A tyrosine on a loop of translation initiation factor IF-1 marked one side of this binding site, next to a proline and a leucine. The rest was mostly a glutamate-rich stretch leading into a strand, together with a neighbouring loop.

Target sequence: MKLAKEEAIEVEGVILEALPNAMFRVELETGHVILAYVSGKMRMNFIKIVPGDRVKVELSPYDLTRGRIIYRMK

Starting minibinder, 82 residues: MTFEELARELGIDPEELLREIRELPRTPRIRRLIRRIERRYNRRAERARREGASPREIAKIKIYGLYKATAKAKELAEREAQ

The two are predicted to dock like this:
């Protein structure tokens, strides 16, 4: 059983810090700092993410402390 | 579902809420107040989850918690600025 796309919360944030294994610390525009991983699609397309980048993150309503980075904004 | 869509369903102006969040002083007292209020609503969300609430309903409880915490923090910040 998997969550439908509409069940994830999309929130913008800014990359604070790159961590090992394509993980990142992200400050959400809601003021929260979370751990996020890069989506497989972004990795397959070699999208580079650096501190200061604005990103869109998917959060589960069940665990807002972790998220998936799905899009790098300009 | 986006943060903005969920906020609007609650009758909350998302742009105004995010502006207020950005403008809050991040003193230890403000941080503790926000954390305390958000914890209360996270417990409500967890209860709602156990009672079968949808992901959308759970998200709304948490966003409402952010809204209440921000409003209270703004009040505290304004009082301390006098």
């Amino acid at each position: 059983m998997k969550l439908a796309k509409e069940e994830a919360i999309e929130v913008e944030g800014v990359i604070l810090e790159a961590l090992p294994n394509a993980m990142f610390r992200v400050e959400l525009e809601t003021g929260h700092v979370i751990l996020a991983y890069v989506s497989g699609k972004m990795r397959m397309n070699f999208i580079k993410i650096v501190p200061g980048d604005r990103v869109k993150v998917e959060l589960s309503p069940y665990d807002l402390t972790r998220g998936r980075i799905i899009y790098r904004m300009k | 579902m986006t943060f903005e869509e969920l906020a609007r369903e609650l009758g909350i102006d998302p742009e105004e809420l995010l502006r207020e969040i950005r403008e809050l002083p991040r003193t230890p007292r403000i941080r503790r107040l926000i954390r305390r209020i958000e914890r209360r609503y996270n417990r409500r969300a967890e209860r709602a989850r156990r009672e079968g609430a949808s992901p959308r309903e759970i998200a709304k409880i948490k966003i409402y918690g952010l809204y209440k915490a921000t409003a209270k923090a703004k009040e505290l910040a304004e009082r301390e600025a006098q």

The binder's N-terminus initially paired with the backbone of target Ala8 and Glu10. Its second helix rested on target Thr30, its third reached His32 and Tyr62, and its fourth lay across Ile9 and the tyrosine's loop. Each step mutated the baseline, meaning the best design up to that point. All structures and outcomes described here came from computation, not from experiment.

## Step 1: Three separate contact points

The combination M1L/E38S/K62W was predicted to be very harmful. In the baseline, Met1 lay along target residues Glu7 to Ile9, Glu38 hydrogen-bonded to target His32, and Lys62 bonded to the backbone of target Pro61. The variant could not be placed reliably on the target, and this step alone could not apportion the blame.

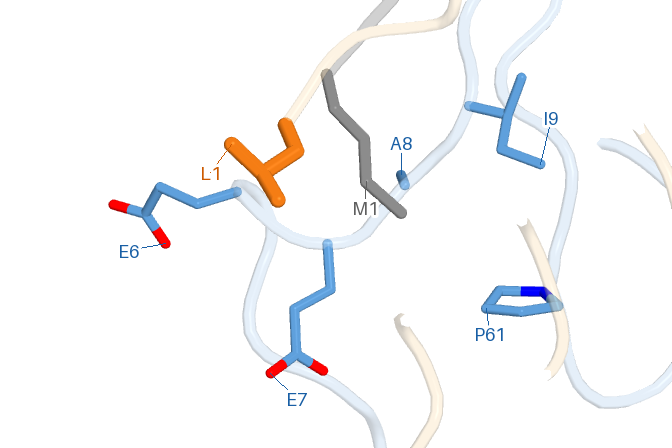
M1L, with the old side chain in gray, the new one in orange, and target Glu6, Glu7, Ala8, Ile9 and Pro61 in blue. Throughout, dashed lines are the polar contacts of just the one model drawn; the text counts only contacts that most of the models share.

## Step 2: Arginine early in helix 4

With P55R, predicted affinity decreased sharply. The binder's compact Pro55 had nestled against target Glu7 and Tyr62, and no dependable binding arrangement emerged with arginine. A positive charge might seem suited to a nearby glutamate, but the long side chain may have been too much for this spot.

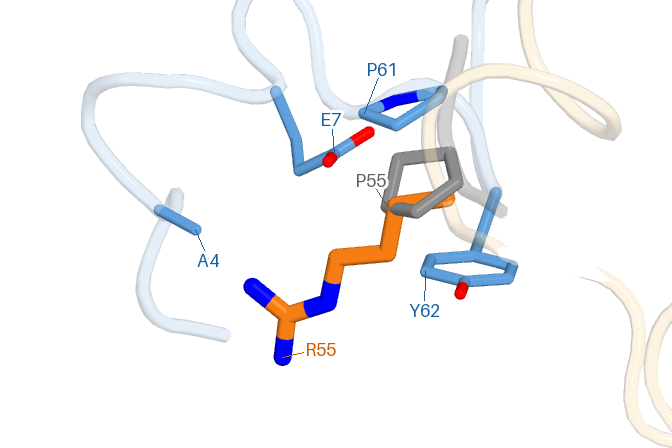
P55R beside target Glu7, Pro61 and Tyr62.

## Step 3: The first residue alone

M1L by itself was predicted to bind far more weakly. Besides its packing, binder Met1 had made backbone hydrogen bonds to target Ala8 and Glu10. Leucine offers the same backbone, yet the binder's position became uncertain, suggesting that a branched side chain fitted less well than flexible methionine. This mutation could have been enough to explain step 1.

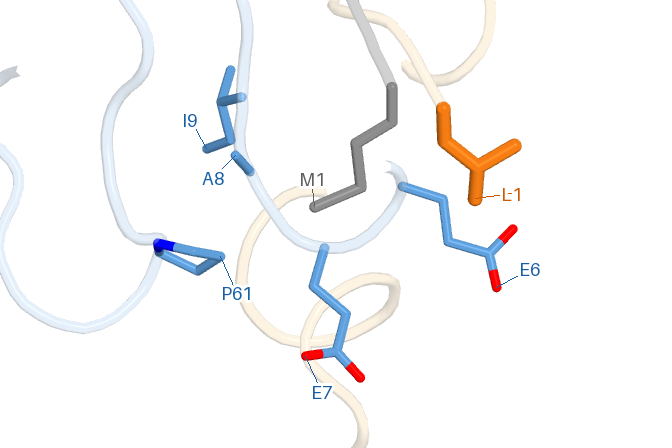
M1L laid onto the baseline's pose, near target Glu7, Ala8 and Ile9.

## Step 4: Alanine at position 55

P55A was predicted to be helpful and entered the baseline. Alanine touched target Glu7 and Tyr62 just as proline had, while binder Met1 lost its contact with target Ile9. These contacts did not explain the gain. Possibly a small residue without proline's rigid ring let helix 4 settle more comfortably.

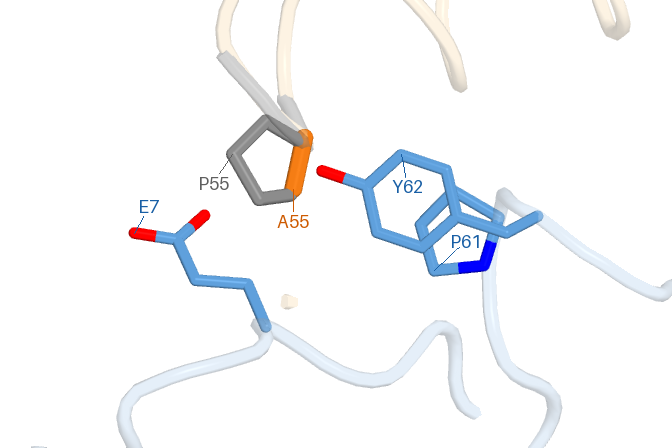
P55A with target Glu7, Pro61 and Tyr62.

## Step 5: An acid in helix 2

The modelled interface deteriorated severely with I21D. Binder Ile21 had rested against target Thr30, and the aspartate variant found no convincing placement. The likely costs were the loss of nonpolar packing and the arrival of a negative charge near target Glu29.

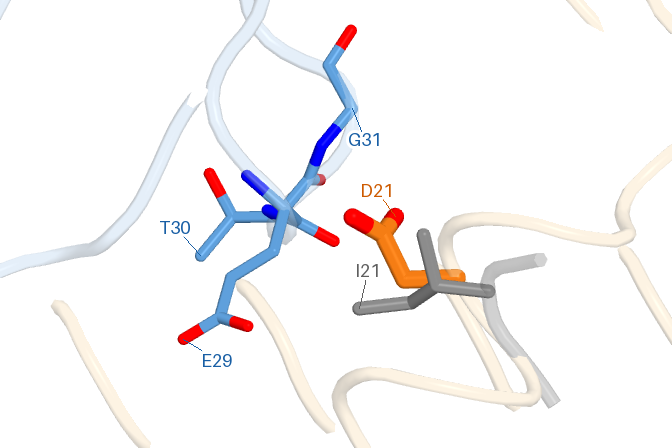
I21D laid onto the baseline's pose, by target Glu29, Thr30 and Gly31.

## Step 6: Charge reversal in helix 1

E4R increased predicted affinity and was carried forward alongside P55A. Binder Glu4 had sat close to the like-charged target Glu29, whereas arginine formed a salt bridge with it. Turning repulsion into attraction was the most plausible source of the gain. Elsewhere, binder Met1 recovered its contact with target Ile9, and Ala55 lost touch with target Tyr62.

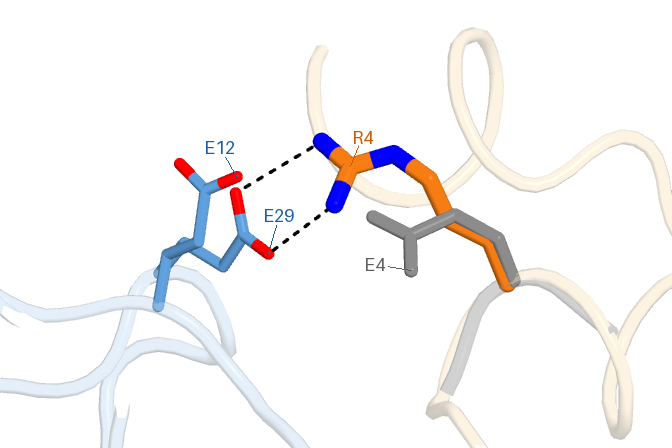
E4R near target Glu12 and Glu29.

## Step 7: One longer side chain, two shorter

T2R/I21V/R49G was predicted to bind much more weakly. Where Thr2 had only grazed the target, Arg2 formed a salt bridge with target Glu10, and Val21 kept isoleucine's contact with target Thr30. However, Gly49 gave up arginine's packing against target Tyr62, and binder Met1 slipped off target Ile9. Glycine may also have loosened helix 3, though no mutation was tested separately.

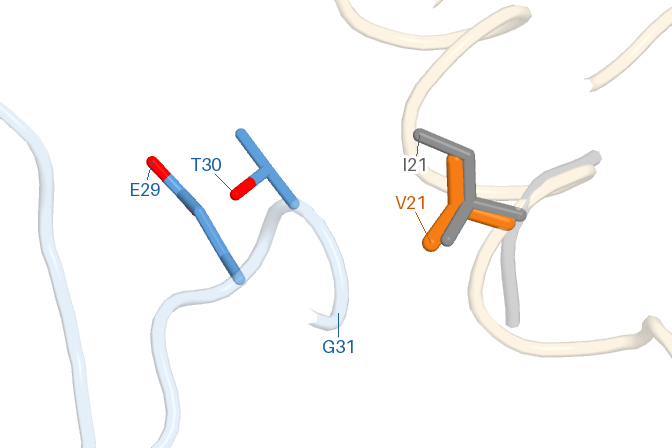
I21V beside target Glu29, Thr30 and Gly31.

## Step 8: Position 55 revisited

A55R was predicted to be strongly harmful. Alanine had touched only target Glu7, while arginine also reached Tyr62 and made a salt bridge with Glu6. The added contacts did not account for the decline, but the result agreed with step 2 in suggesting that small size mattered more here than complementary charge.

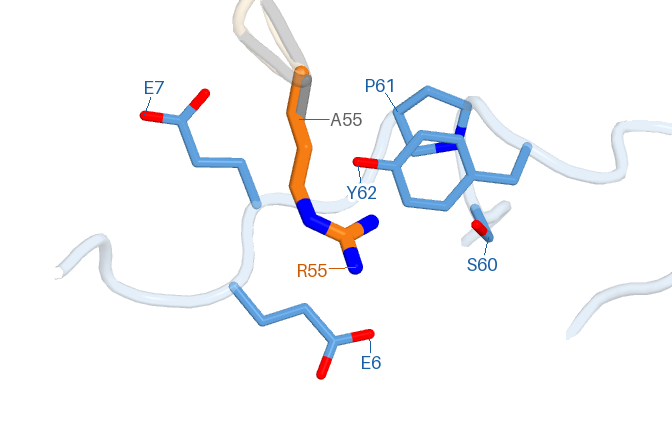
A55R among target Glu6, Glu7, Pro61 and Tyr62.

## Step 9: Threonine in helix 4

I61T was predicted to be harmless, with no clear benefit, so the baseline stayed as it was. Neither isoleucine nor the more polar threonine at binder position 61 kept a steady hold on the target, which probably explained the indifference.

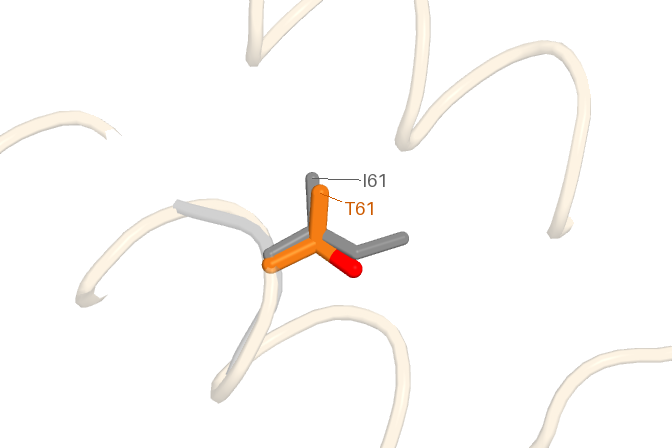
I61T, with no target residue close enough to be drawn.

## Step 10: Alanine at position 38

Predicted affinity fell steeply with E38A. Alanine removed the carboxylate through which binder Glu38 had hydrogen-bonded to target His32, and the complex could no longer be modelled with confidence. Since alanine generally suits helices, the missing polar contact was a likelier cause than damage to helix 3.

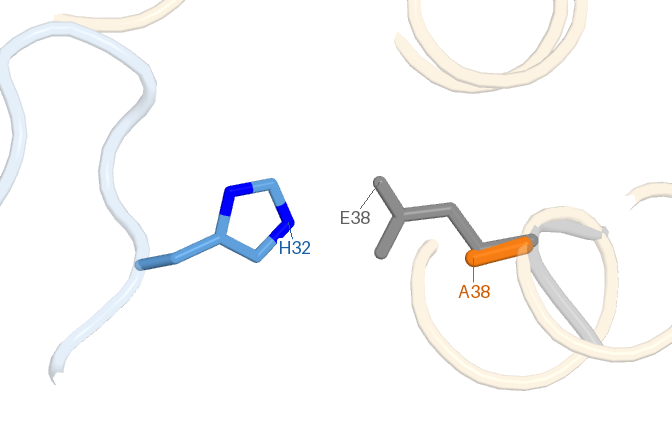
E38A laid onto the baseline's pose, opposite target His32.

## Step 11: Alanine at position 42

N42A left predicted affinity essentially unchanged and was not kept. Although only a helical turn from binder Glu38, neither Asn42 nor its replacement engaged the target consistently. Binder Ala55 regained contact with target Tyr62, to no evident advantage.

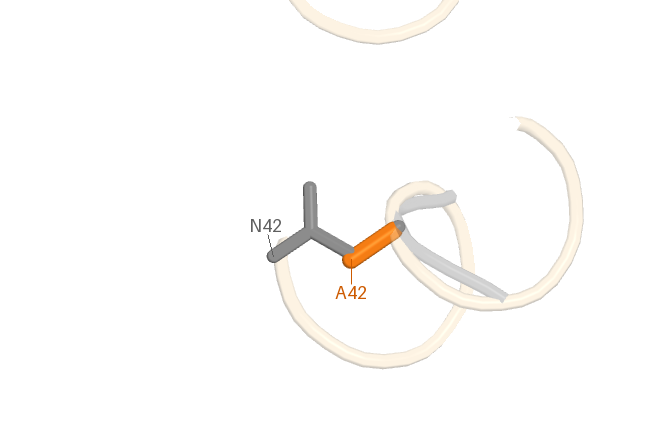
N42A, with no target residue within drawing range.

## Step 12: Valine at position 58

The modelled interface was about as good with I58V as without it, and the baseline retained isoleucine. Both side chains packed against target Pro61 and Tyr62, so isoleucine's extra methyl group apparently contributed little.

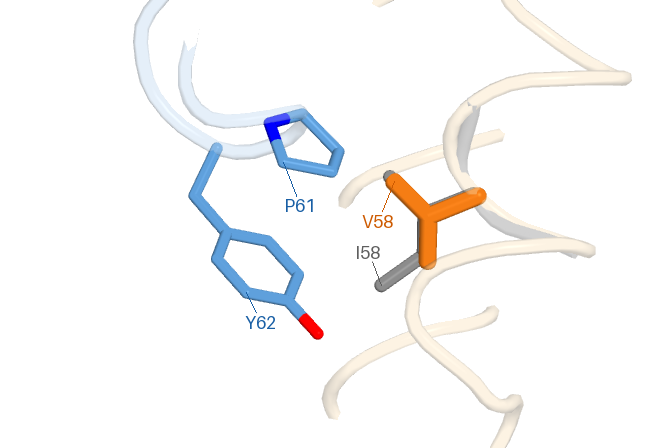
I58V against target Pro61 and Tyr62.

## Step 13: Three mutations in helix 1

F3M/R4P/L6Y was predicted to bind more weakly, and in a different orientation. In the baseline, Phe3 paired with the backbone of target Glu10 and touched Thr30, Arg4 bridged to target Glu29, and Leu6 leaned on target Ile9. Afterwards, Met3 lay against target Tyr62 and Asp63, Pro4 met the same tyrosine, and Tyr6 had no lasting partner. Together, the original residues seemed to hold the N-terminus beside the target's strand.

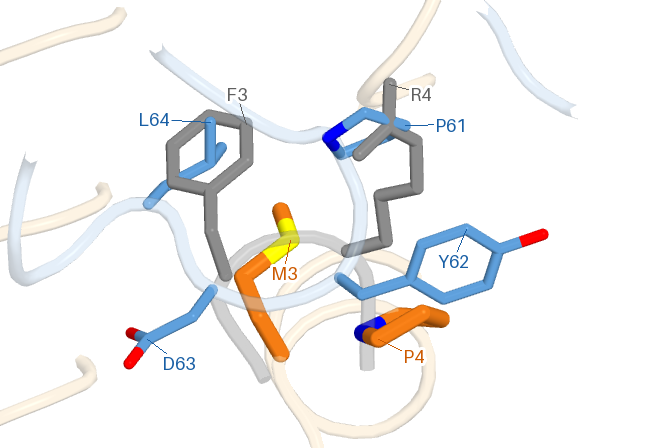
F3M and R4P near target Tyr62 and Asp63, with the old binder laid onto the new pose.

## Step 14: Three hydroxyl groups

F3T/R4Y/R49S decreased predicted affinity and also repositioned the binder. Residue 3 traded target Glu10 and Thr30 for hydrogen bonds to the backbone of Tyr62, Asp63 and Leu64. Binder Tyr4 rested on target Pro61 and Tyr62 in place of the salt bridge to Glu29, while Ser49 lost arginine's contact with that tyrosine. The new contacts apparently did not repay those surrendered.

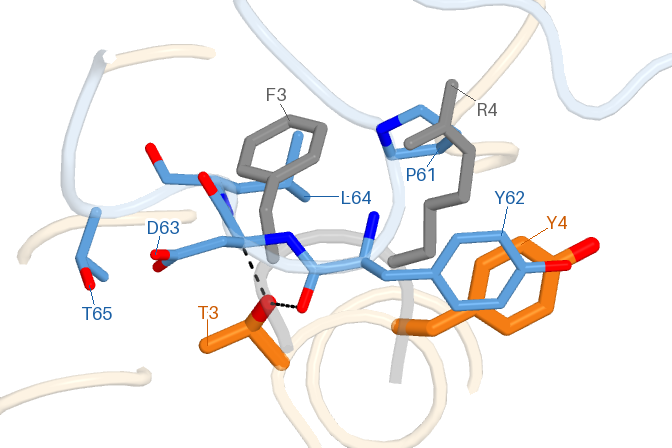
F3T and R4Y by target Pro61 through Thr65, with the old binder laid onto the new pose.

## Step 15: Two aromatics and a valine

With L6V/R49W/A55F, the modelled interface deteriorated greatly. Trp49 preserved the contact with target Tyr62, and Phe55 spread beyond target Glu7 to Ala8, Ile9, Pro61 and Tyr62. Meanwhile, Val6 fell short of target Ile9, Met1 stopped packing against target Glu7 and Ala8, and Ala59 left target Pro61. Phenylalanine may have crowded out the methionine, although its effect was not isolated.

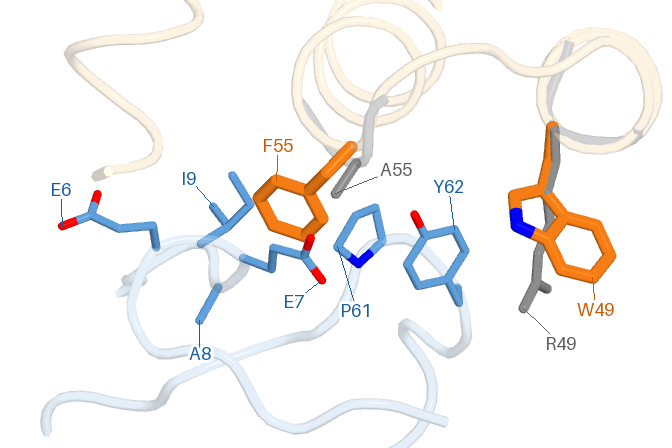
A55F and R49W with target Glu7, Ile9, Pro61 and Tyr62.

## Step 16: Tyrosine at position 2

T2Y was predicted to be highly harmful. Binder Thr2 had merely brushed target Ile9 and Glu10, yet the tyrosine variant had no well-defined place on the target. Such light contacts did not explain so large a loss. Perhaps the ring disturbed the backbone pairing made by the binder residues on either side.

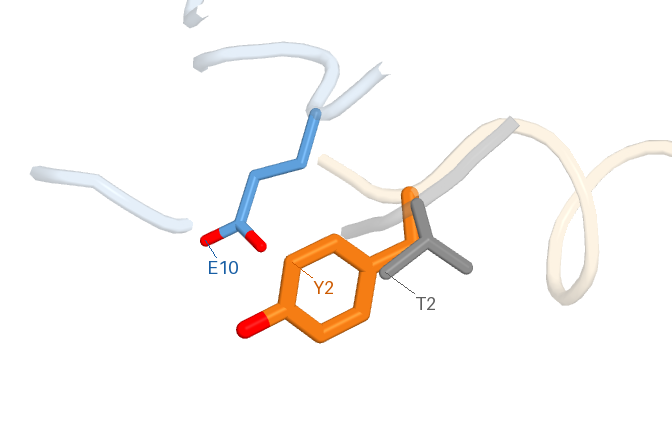
T2Y laid onto the baseline's pose, next to target Glu10.

## Step 17: Three mutations in helix 4

I61T/K62H/K74R was predicted to bind more tightly, and all three mutations joined the baseline. Like the lysine before it, His62 hydrogen-bonded to the backbone of target Pro61 and touched Leu64. Binder positions 61 and 74 had no persistent target contact before or after, and binder Arg26 lost a salt bridge to target Glu27. The contacts thus left the gain unexplained. I61T had been neutral alone, but neither of its companions could be credited individually.

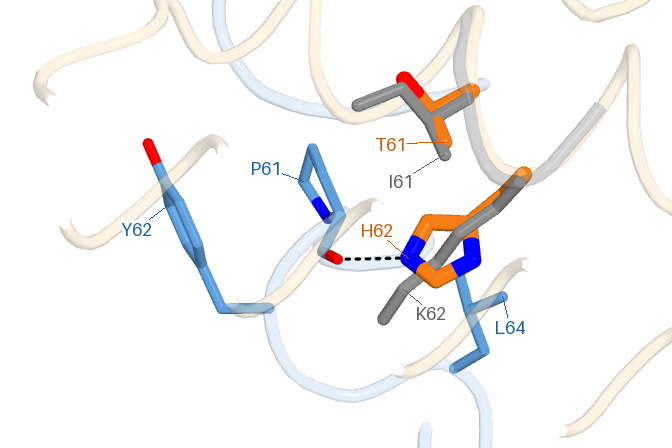
K62H and I61T near target Pro61, Tyr62 and Leu64.

## Step 18: Positions 1, 6 and 21

M1Q/L6Y/I21M brought a large decrease in predicted affinity. It replaced three nonpolar contacts at once: Met1 on target Glu7 and Ala8, Leu6 on target Ile9, and Ile21 on target Thr30. No trustworthy arrangement resulted. Step 3 made the loss of Met1 a suspect, without clearing the other mutations.

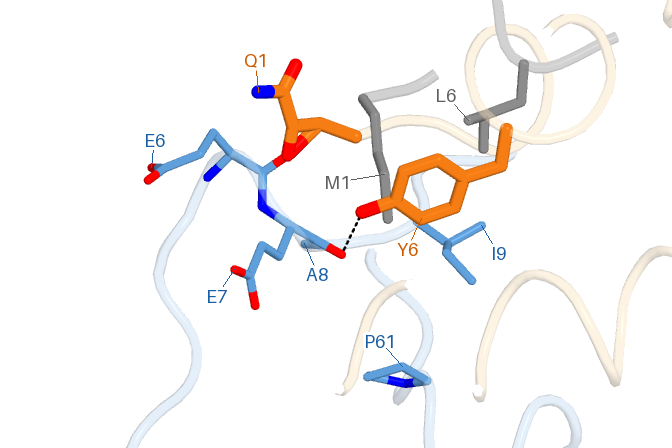
M1Q and L6Y beside target Glu7, Ala8 and Ile9.

## Step 19: Tryptophan at position 58

The I58W variant was predicted to bind far more weakly. Tryptophan kept isoleucine's contacts with target Pro61 and Tyr62 and added Leu64, while binder Ala55 reached target Pro61. However, binder His62 lost its hydrogen bond to that proline's backbone, and Leu6 came away from target Ile9. Given that valine had been tolerated, the bulky ring probably wedged neighbouring contacts apart.

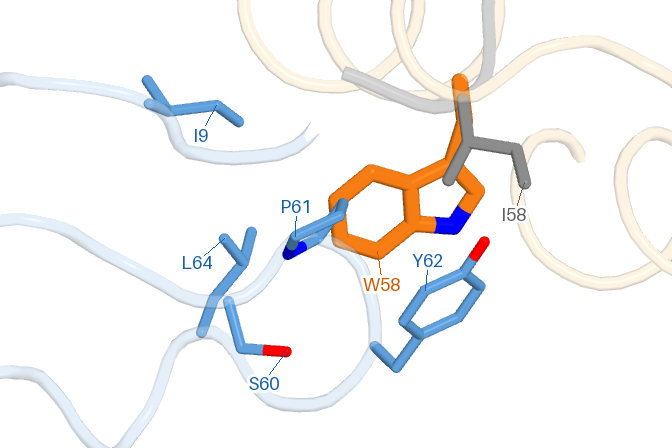
I58W among target Ile9, Pro61, Tyr62 and Leu64.

## The design and its lessons

The best design came from step 17 and carried E4R/P55A/I61T/K62H/K74R. It was predicted to bind far more tightly than the starting binder, with a confidently modelled interface.

Final sequence: MTFRELARELGIDPEELLREIRELPRTPRIRRLIRRIERRYNRRAERARREGASAREIAKTHIYGLYKATAKARELAEREAQ

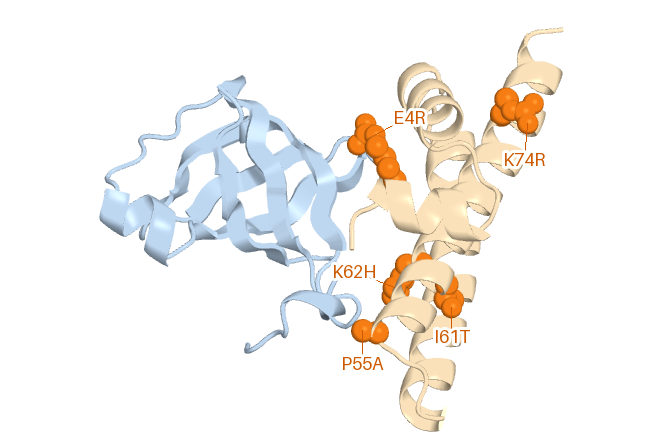
The whole final complex, with the target in pale blue, the binder in pale orange, and side chains that differ from the start as orange spheres.

The predictions favored a binder whose Met1 and Phe3 paired with the backbone of target Ala8 and Glu10, with a modest threonine between them. Nonpolar side chains surrounded this pairing: Leu6 and Ala59 covered target Ile9, while Phe3, Leu18, Ile21 and Leu66 gathered around target Thr30. The preferred polar partners were arginine at position 4, which finally bridged target Glu12 and Glu29, and glutamate at 38, facing target His32.

Near target Tyr62, the models favored a small alanine at binder position 55 and isoleucine or valine at 58, with Arg49 against the tyrosine and His62 bonded to the backbone of target Pro61. Binder positions 42 and 61 tolerated the mutations tried. The predictions argued against replacing Met1 or Glu38, putting tyrosine at 2 or an acid at 4 or 21, and adding bulk at 55 or 58, even when the larger side chain made new contacts.